# Side-chain changes in a nanobody against a DUF6876 protein

Our target is the DUF6876 domain-containing protein from Chryseobacterium nematophagum.

Target sequence: MKNMFITRNLDEFLKTHGCEFLKELIACMQERVEVSVEEFQVWRLKRKHKNKYILILDDGNYNKIKTLVVTIPNCSVNKLKLYFENDTLTFPNER

Starting nanobody, numbered sequentially along its chain: DVQLVESGGGLVQPGGSLRLSCAASESLASIKLIAWYRQGPGEQRELVAVISNGGSIYYADSVKGRFTISRDNAKNMVYLLMSNLRPEDTAVYYCNRGFKWPWGQGTQVTVSS

Modelled complex:
């Protein structure tokens, strides 16, 4: 049974910046086959206004697969890009 | 082992409302996230709404503006208030605490004339 993993550096970053919800939501989205079939996933977070964010999944070739609007109180991040590959969520530079 | 039990489903006419309940067997305050999913006939299970213990919320586009997720830590309950229901909302609804957690029995919602 495959488990979702996260690098130590990314986990600490999400905790420090109040964005742990992002990891949890990405995990929930893997239930959808159109998400889980993508072996390489690029997740992009952008603050829209105050607590509102847009979270976009693409396949690394600029083909957008999902767009989610999320509310994350107390998140200090304006933009963030993450990779999901080999059941592991990472910063792009940790690949 | 935390148990989550869904209830509150039923038969309702289009445009109607229902409130689903997710009862936790342990303190809800210690659960990071509760998600509602649904599975309609011939469909895969889809994420409907998520609420965290920190107040973060997500709604699927198909229910945004019509469904409201909330939590009551004192009662160990998470609720999904469903308004302006449509036939396409017909599904078994499940609450779950996220990744790899066992699925409960669910509660059937049927929207039909």
């Amino acid at each position: 049974m495959k488990n979702m993993f996260i690098t130590r550096n990314l986990d600490e970053f999400l905790k420090t910046h109040g964005c742990e919800f992002l990891k949890e939501l990405i995990a929930c989205m893997q239930e959808r086959v159109e998400v889980s079939v993508e072996e390489f996933q690029v997740w992009r977070l952008k603050r829209k206004h105050k607590n509102k964010y847009i979270l976009i999944l693409d396949d690394g070739n600029y083909n957008k697969i999902k767009t989610l609007v999320v509310t994350i109180p107390n998140c200090s991040v304006n933009k963030l890009k993450l990779y999901f590959e080999n059941d592991t969520l990472t910063f792009p530079n940790e690949r | 082992d935390v148990q989550l039990v869904e209830s509150g489903g039923g038969l309702v006419q289009p445009g109607g409302s229902l409130r689903l309940s997710c009862a936790a067997s342990e303190s809800l305050a210690s659960i990071k996230l509760i998600a509602w999913y649904r599975q309609g006939p011939g469909e895969q299970r889809e994420l409907v709404a998520v609420i965290s213990n920190g107040g973060s919320i997500y709604y699927a586009d198909s229910v945004k503006g019509r469904f409201t997720i909330s939590r009551d830590n004192a009662k160990n309950m998470v609720y999904l208030l469903m308004s302006n229901l449509r036939p396409e909302d017909t599904a078994v609804y499940y609450c779950n605490r996220g990744f790899k957690w066992p699925w409960g029995q669910g509660t059937q919602v049927t929207v039909s004339s």

Every structure and every shift in binding we discuss is a computed prediction, with no measurement behind it.

## Tyrosine 58 to aspartate

We begin in the nanobody's CDR2, changing tyrosine 58 to aspartate, and the predicted effect is strongly negative. Tyr58 rests against the target's Leu25, Leu68 and Val70, whereas the variant has no reliable placement. A short, charged side chain probably suits that hydrophobic patch poorly. The starting design remains our template, the best so far.

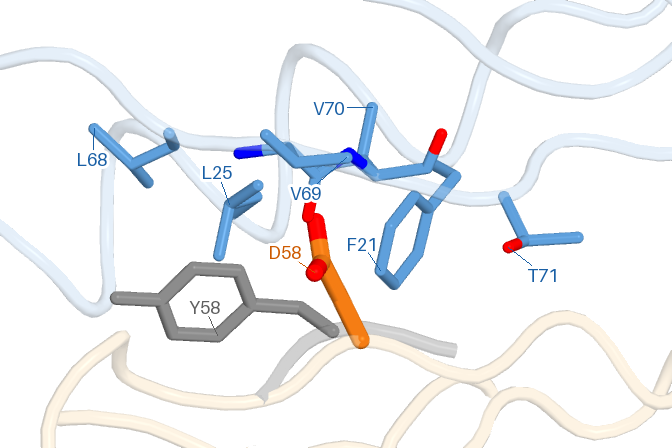
Tyrosine 58 (gray) to aspartate (orange), overlaid on the earlier pose, with target residues including Leu25, Leu68 and Val70 in blue. In every panel, a dashed line is a polar contact in that particular model; the text goes by what most predictions agree on, which may be fewer bonds.

## Phenylalanine 99 to asparagine

In CDR3, phenylalanine 99 to asparagine has an essentially neutral predicted effect. The ring lies against target Asn3, Met4 and Ala27, while asparagine meets Glu31 instead. The ring's contacts look dispensable, but the template stays.

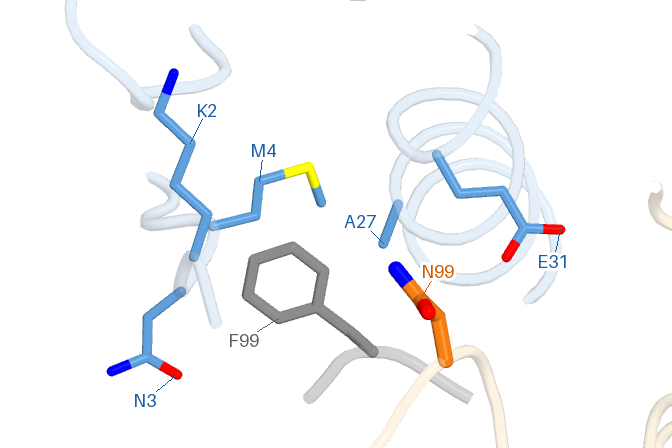
Phenylalanine 99 to asparagine, with target Asn3, Met4, Ala27 and Glu31.

## Tyrosine 58 to valine

Changing tyrosine 58 to valine gives a sharply negative prediction. Where the ring covered target Leu25, Leu68 and Val70, no convincing complex now emerges. Being hydrophobic is apparently not enough here.

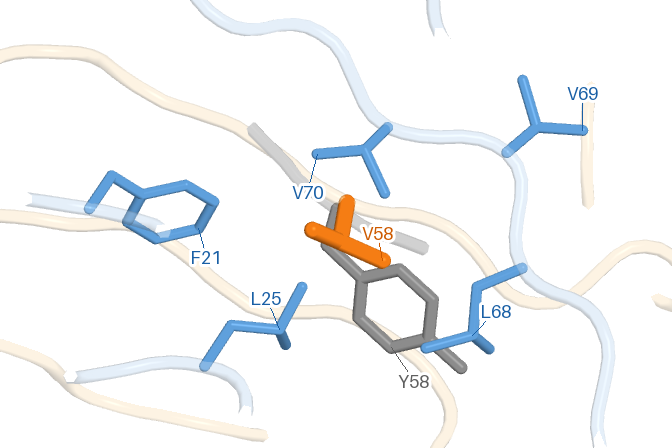
Tyrosine 58 to valine, with target Leu25, Leu68 and Val70.

## Tyrosine 58 to isoleucine

For tyrosine 58 to isoleucine, the predicted effect is again strongly negative. The extra carbon does not restore a dependable pose. A branched side chain may lack the reach and flat face that tyrosine offers the target's leucines.

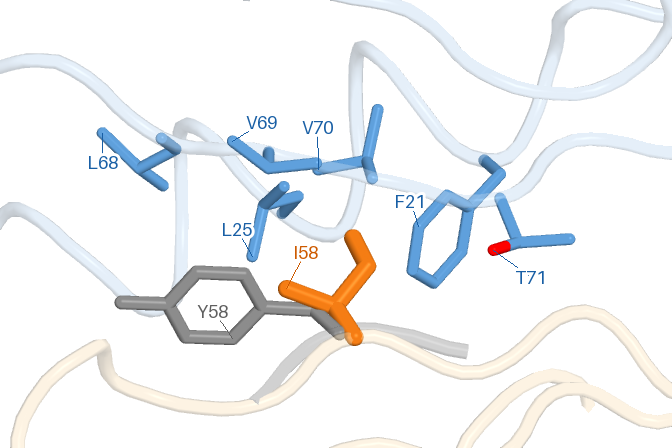
Tyrosine 58 to isoleucine, overlaid on the earlier pose beside target Leu25, Leu68 and Val70.

## Leucine 33 to phenylalanine

Over in CDR1, leucine 33 to phenylalanine is predicted to be about neutral. Leucine touches target Phe21 and Glu24; phenylalanine keeps Glu24 and trades Phe21 for Cys28. That looks like an even exchange, and Leu33 stays.

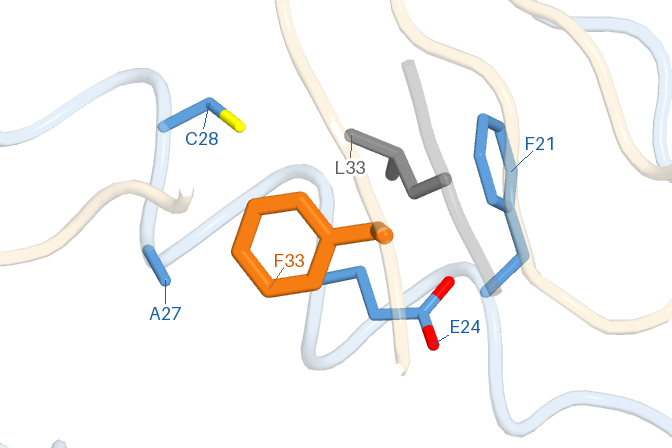
Leucine 33 to phenylalanine, with target Phe21, Glu24 and Cys28.

## Tyrosine 58 to tryptophan

This round takes tyrosine 58 to tryptophan, with a negative predicted effect. The larger ring retains target Leu25, Leu68 and Val70 and adds Phe21 and Met29, while the nanobody's Glu46 loses target Arg32. An aromatic ring seems to preserve the pose, though extra bulk may disturb the fit elsewhere. We keep tyrosine.

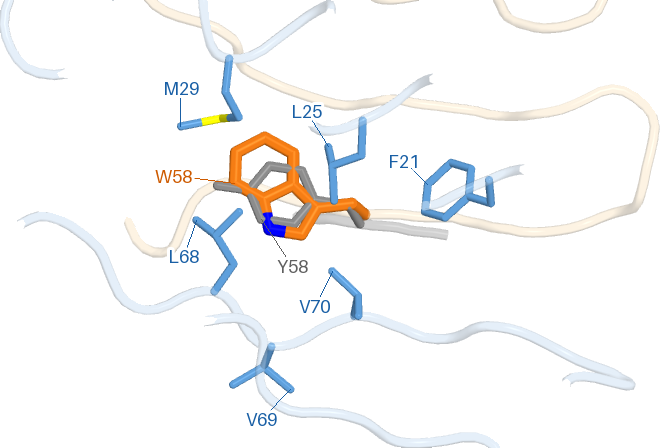
Tyrosine 58 to tryptophan, with target Phe21, Leu25, Met29, Leu68 and Val70.

## Phenylalanine 99 to aspartate

With phenylalanine 99 to aspartate, the predicted effect is positive. Packing against target Asn3, Met4 and Ala27 disappears, and aspartate only grazes Met1 and Lys2. An acid near lysine is chemically reasonable, but such faint contacts do not explain the gain. This becomes the template.

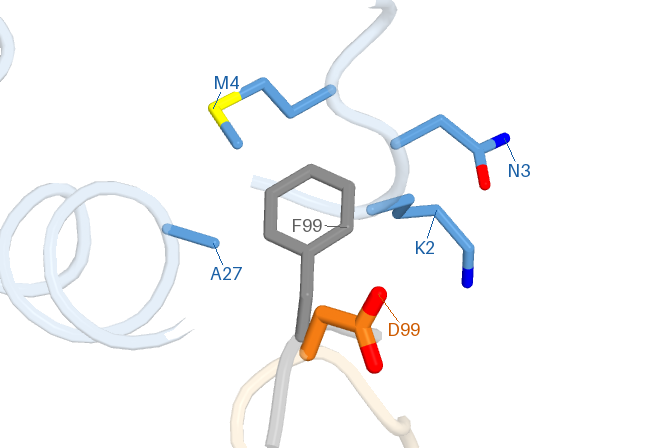
Phenylalanine 99 to aspartate, with target Lys2, Asn3, Met4 and Ala27.

## Glycine 55 to leucine

Glycine 55 to leucine, in CDR2, comes out roughly neutral in the prediction. Either residue just brushes target Pro73, so the added side chain seems to find little to hold. The nanobody's Gln44 also loses its packing against target Arg32. Glycine stays.

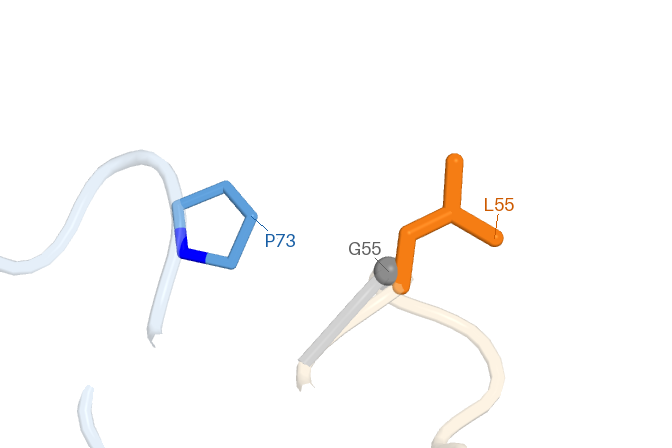
Glycine 55 to leucine, beside target Pro73.

## Serine 52 to arginine, tyrosine 58 to glycine

Two CDR2 changes come together, serine 52 to arginine and tyrosine 58 to glycine, and their predicted effect is negative. In the template both positions touch target Phe21, with Tyr58 also covering its hydrophobic patch.

The variant sits differently. Arg52 forms a salt bridge with target Asp87, hydrogen-bonds to the backbone of Ser36 and Glu38, and leans on Ser36 and Phe84, while Gly58 hardly engages. The new contacts apparently cannot replace the old arrangement, and neither change is kept.

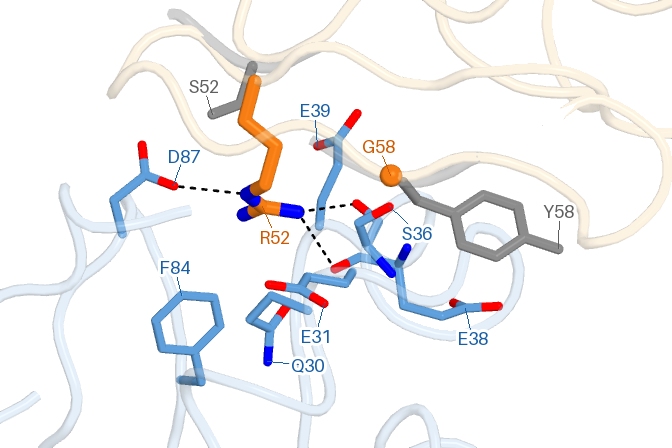
Serine 52 to arginine and tyrosine 58 to glycine, with the old binder overlaid on the new pose near target Ser36, Glu38, Phe84 and Asp87.

## Serine 52 to aspartate

Next is serine 52 to aspartate, whose predicted effect is positive. Both side chains sit against target Phe21, so the contacts leave the reason open. Notice that aspartate adds charge while staying short and polar. Asp52 joins Asp99 in the template.

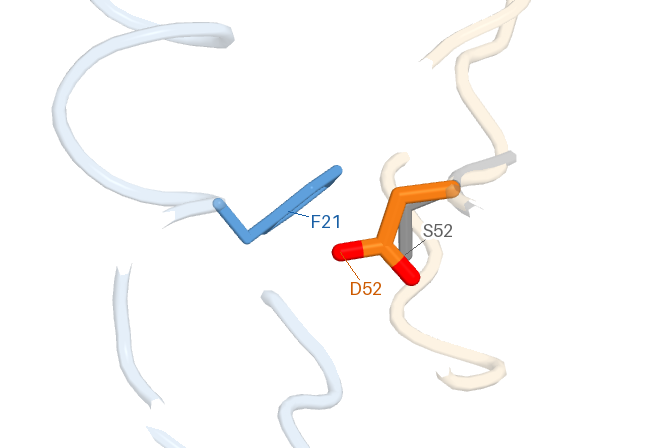
Serine 52 to aspartate, beside target Phe21.

## Lysine 32 to glutamine, aspartate 52 to isoleucine

Pairing lysine 32 to glutamine, in CDR1, with aspartate 52 to isoleucine has a large negative predicted effect. In the template, Lys32 lies near the target's similarly charged Lys23, and Asp52 meets Phe21. Glutamine should remove that repulsion, yet the variant cannot be placed with confidence. Losing the small polar residue at 52 may matter, but we cannot separate the changes.

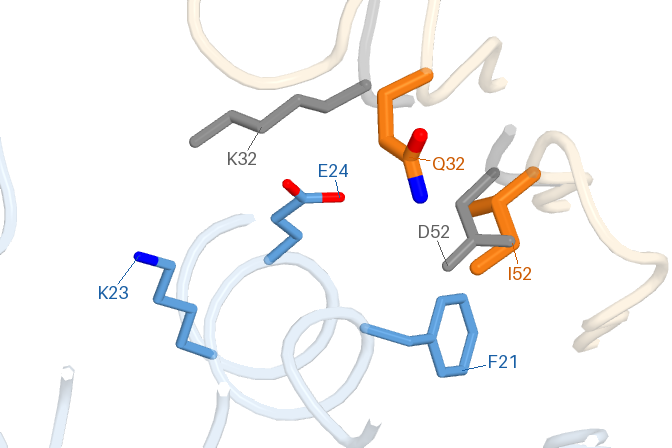
Lysine 32 to glutamine and aspartate 52 to isoleucine, with target Phe21, Lys23 and Glu24.

## Lysine 32 to serine, serine 56 to alanine

For lysine 32 to serine with serine 56 to alanine, the prediction is about neutral. Ser32 replaces the charge repulsion near target Lys23 with a hydrogen bond to Glu24. In CDR2, Ala56 touches target Phe21 and Ile72 just as serine does. The seemingly friendlier chemistry brings no net gain, so the template stands.

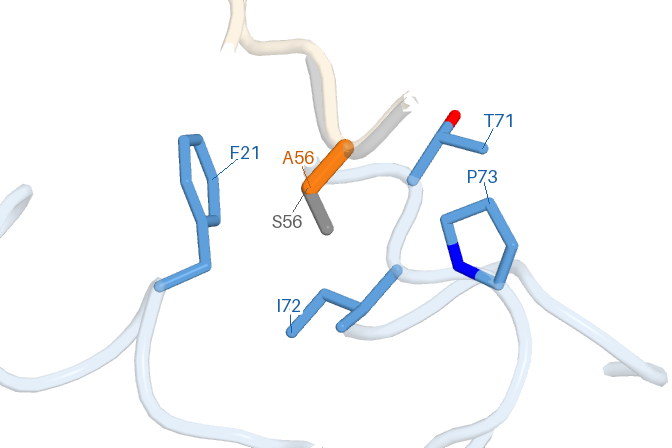
Serine 56 to alanine, with target Phe21 and Ile72.

## Lysine 32 to tyrosine, leucine 33 to asparagine

Now we take lysine 32 to tyrosine and leucine 33 to asparagine: the predicted effect is heavily negative. No trustworthy pose remains. Leu33 normally lies against target Phe21 and Glu24, and a polar amide may serve that spot badly, although the bulky tyrosine next door could also be responsible. Both are dropped.

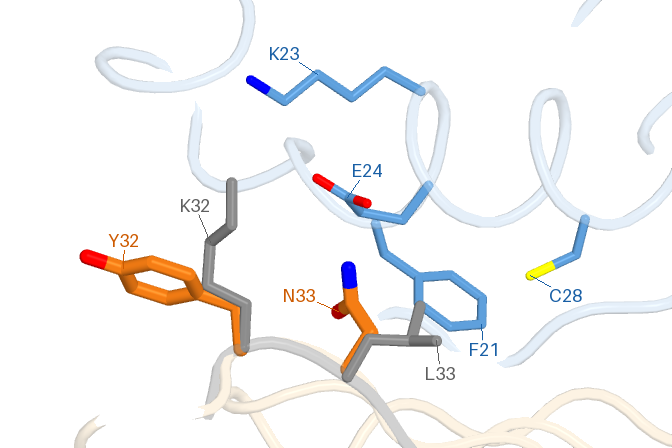
Lysine 32 to tyrosine and leucine 33 to asparagine, overlaid on the earlier pose near target Phe21, Lys23 and Glu24.

## Aspartate 52 to methionine, glycine 98 to tyrosine

Aspartate 52 to methionine, combined with glycine 98 to tyrosine in CDR3, gives a strongly negative prediction. Met52 reaches beyond target Phe21 to Glu20 and Glu24, and Tyr98 presses on Ala27 and Cys28, which glycine only skims. Meanwhile, the nanobody's Leu33 loses target Phe21, its Tyr37 loses Glu31, and its Lys32 leaves Lys23. Added bulk may be nudging the interface out of register, and the template is unchanged.

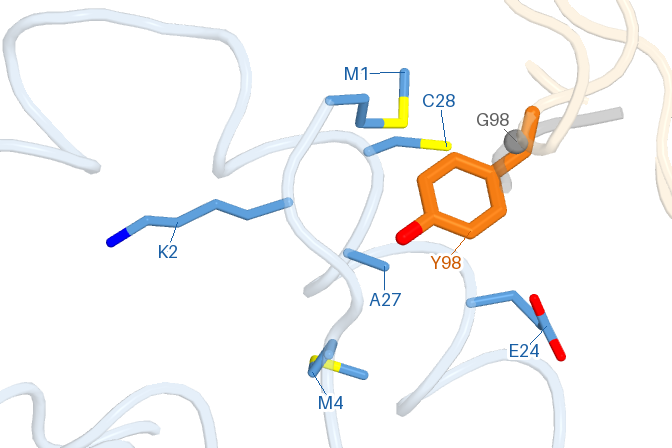
Glycine 98 to tyrosine, with target Lys2, Ala27 and Cys28.

## Aspartate 52 to tryptophan

On its own, aspartate 52 to tryptophan has a strongly negative predicted effect. Like methionine, it adds target Glu20 and Glu24 to the Phe21 contact. Here the loss belongs to one position, which suggests that a small polar residue fits better than a large hydrophobic one. Asp52 stays.

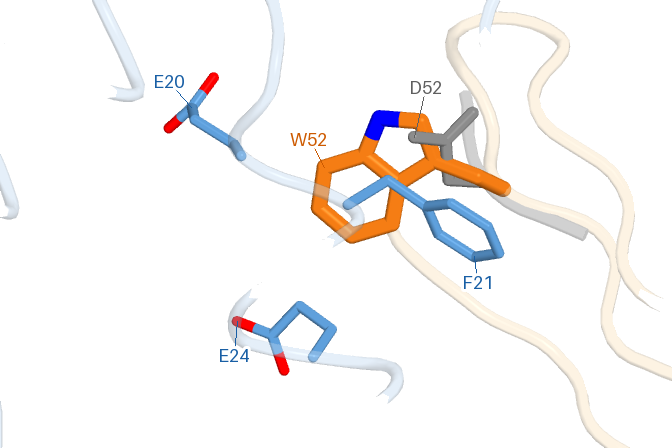
Aspartate 52 to tryptophan, with target Glu20, Phe21 and Glu24.

## Aspartate 99 to proline

When we change aspartate 99 to proline, the predicted effect is close to neutral. Glancing contacts with target Met1 and Lys2 give way to packing against Ala27 and Cys28. A negative charge therefore seems optional here, though the template keeps aspartate.

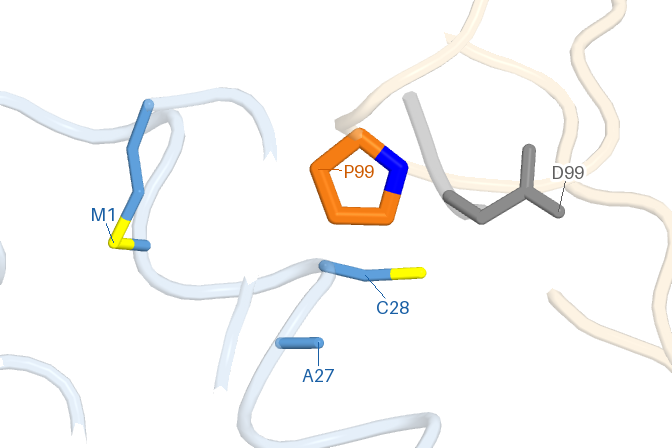
Aspartate 99 to proline, with target Met1, Ala27 and Cys28.

## Leucine 33 to valine, isoleucine 57 to tyrosine

This round combines leucine 33 to valine with isoleucine 57 to tyrosine, in CDR2, and the predicted effect is positive. Val33 keeps target Phe21 and Glu24. Tyr57 preserves the backbone-to-backbone hydrogen bond with target Thr71, adding packing and further hydrogen bonding there, plausibly because tyrosine suits threonine's mixed polar and nonpolar surface. Elsewhere, the nanobody's Lys32 gains target Glu24, and its Tyr58 loses Val70. Neither change can take sole credit, and both enter the template.

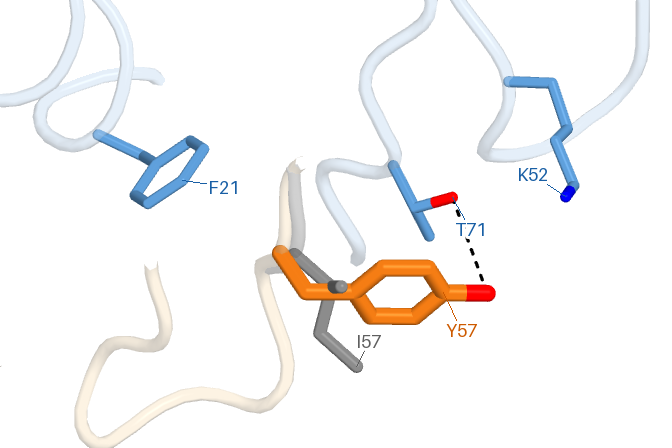
Isoleucine 57 to tyrosine, with target Phe21, Lys52 and Thr71.

## The changes carried forward

The best design carries leucine 33 to valine, serine 52 to aspartate, isoleucine 57 to tyrosine and phenylalanine 99 to aspartate. Relative to the start, the predicted effect is strongly positive, and the interface is modelled with confidence.

Final sequence: DVQLVESGGGLVQPGGSLRLSCAASESLASIKVIAWYRQGPGEQRELVAVIDNGGSYYYADSVKGRFTISRDNAKNMVYLLMSNLRPEDTAVYYCNRGDKWPWGQGTQVTVSS

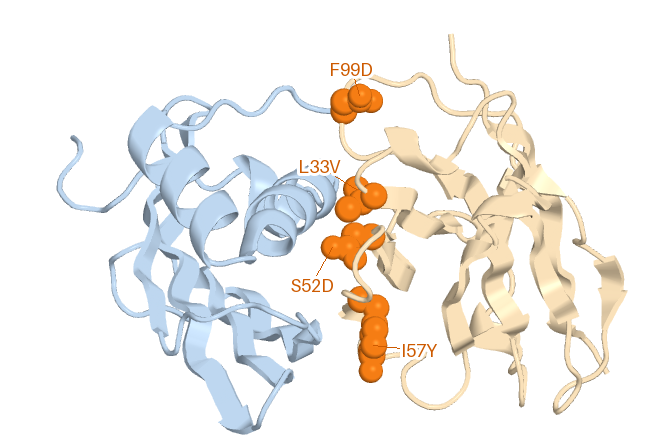
The whole final complex, with the target pale blue, the binder pale orange and the changed side chains as orange spheres.

So what does this target want? The predictions favor covering its hydrophobic surface around Phe21, Leu25 and Leu68. On the nanobody, that means tyrosine at 58, which outperforms every replacement tried, and a short polar residue at 52, preferably aspartate. They also favor a hydrophobic residue at 33, with valine there and tyrosine at 57, against target Thr71, as the best pairing seen. Position 99 is more permissive, with aspartate and proline faring alike.

The modelled interface also draws on the framework: Tyr37 and Trp103 lie against target Glu31, Arg45 forms a salt bridge with it, and Leu47 meets target Cys28 and Met29. None of those positions is varied here.

The predictions argue against losing the ring at 58, putting bulk at 52, and assuming that a side chain helps simply because it touches more of the target.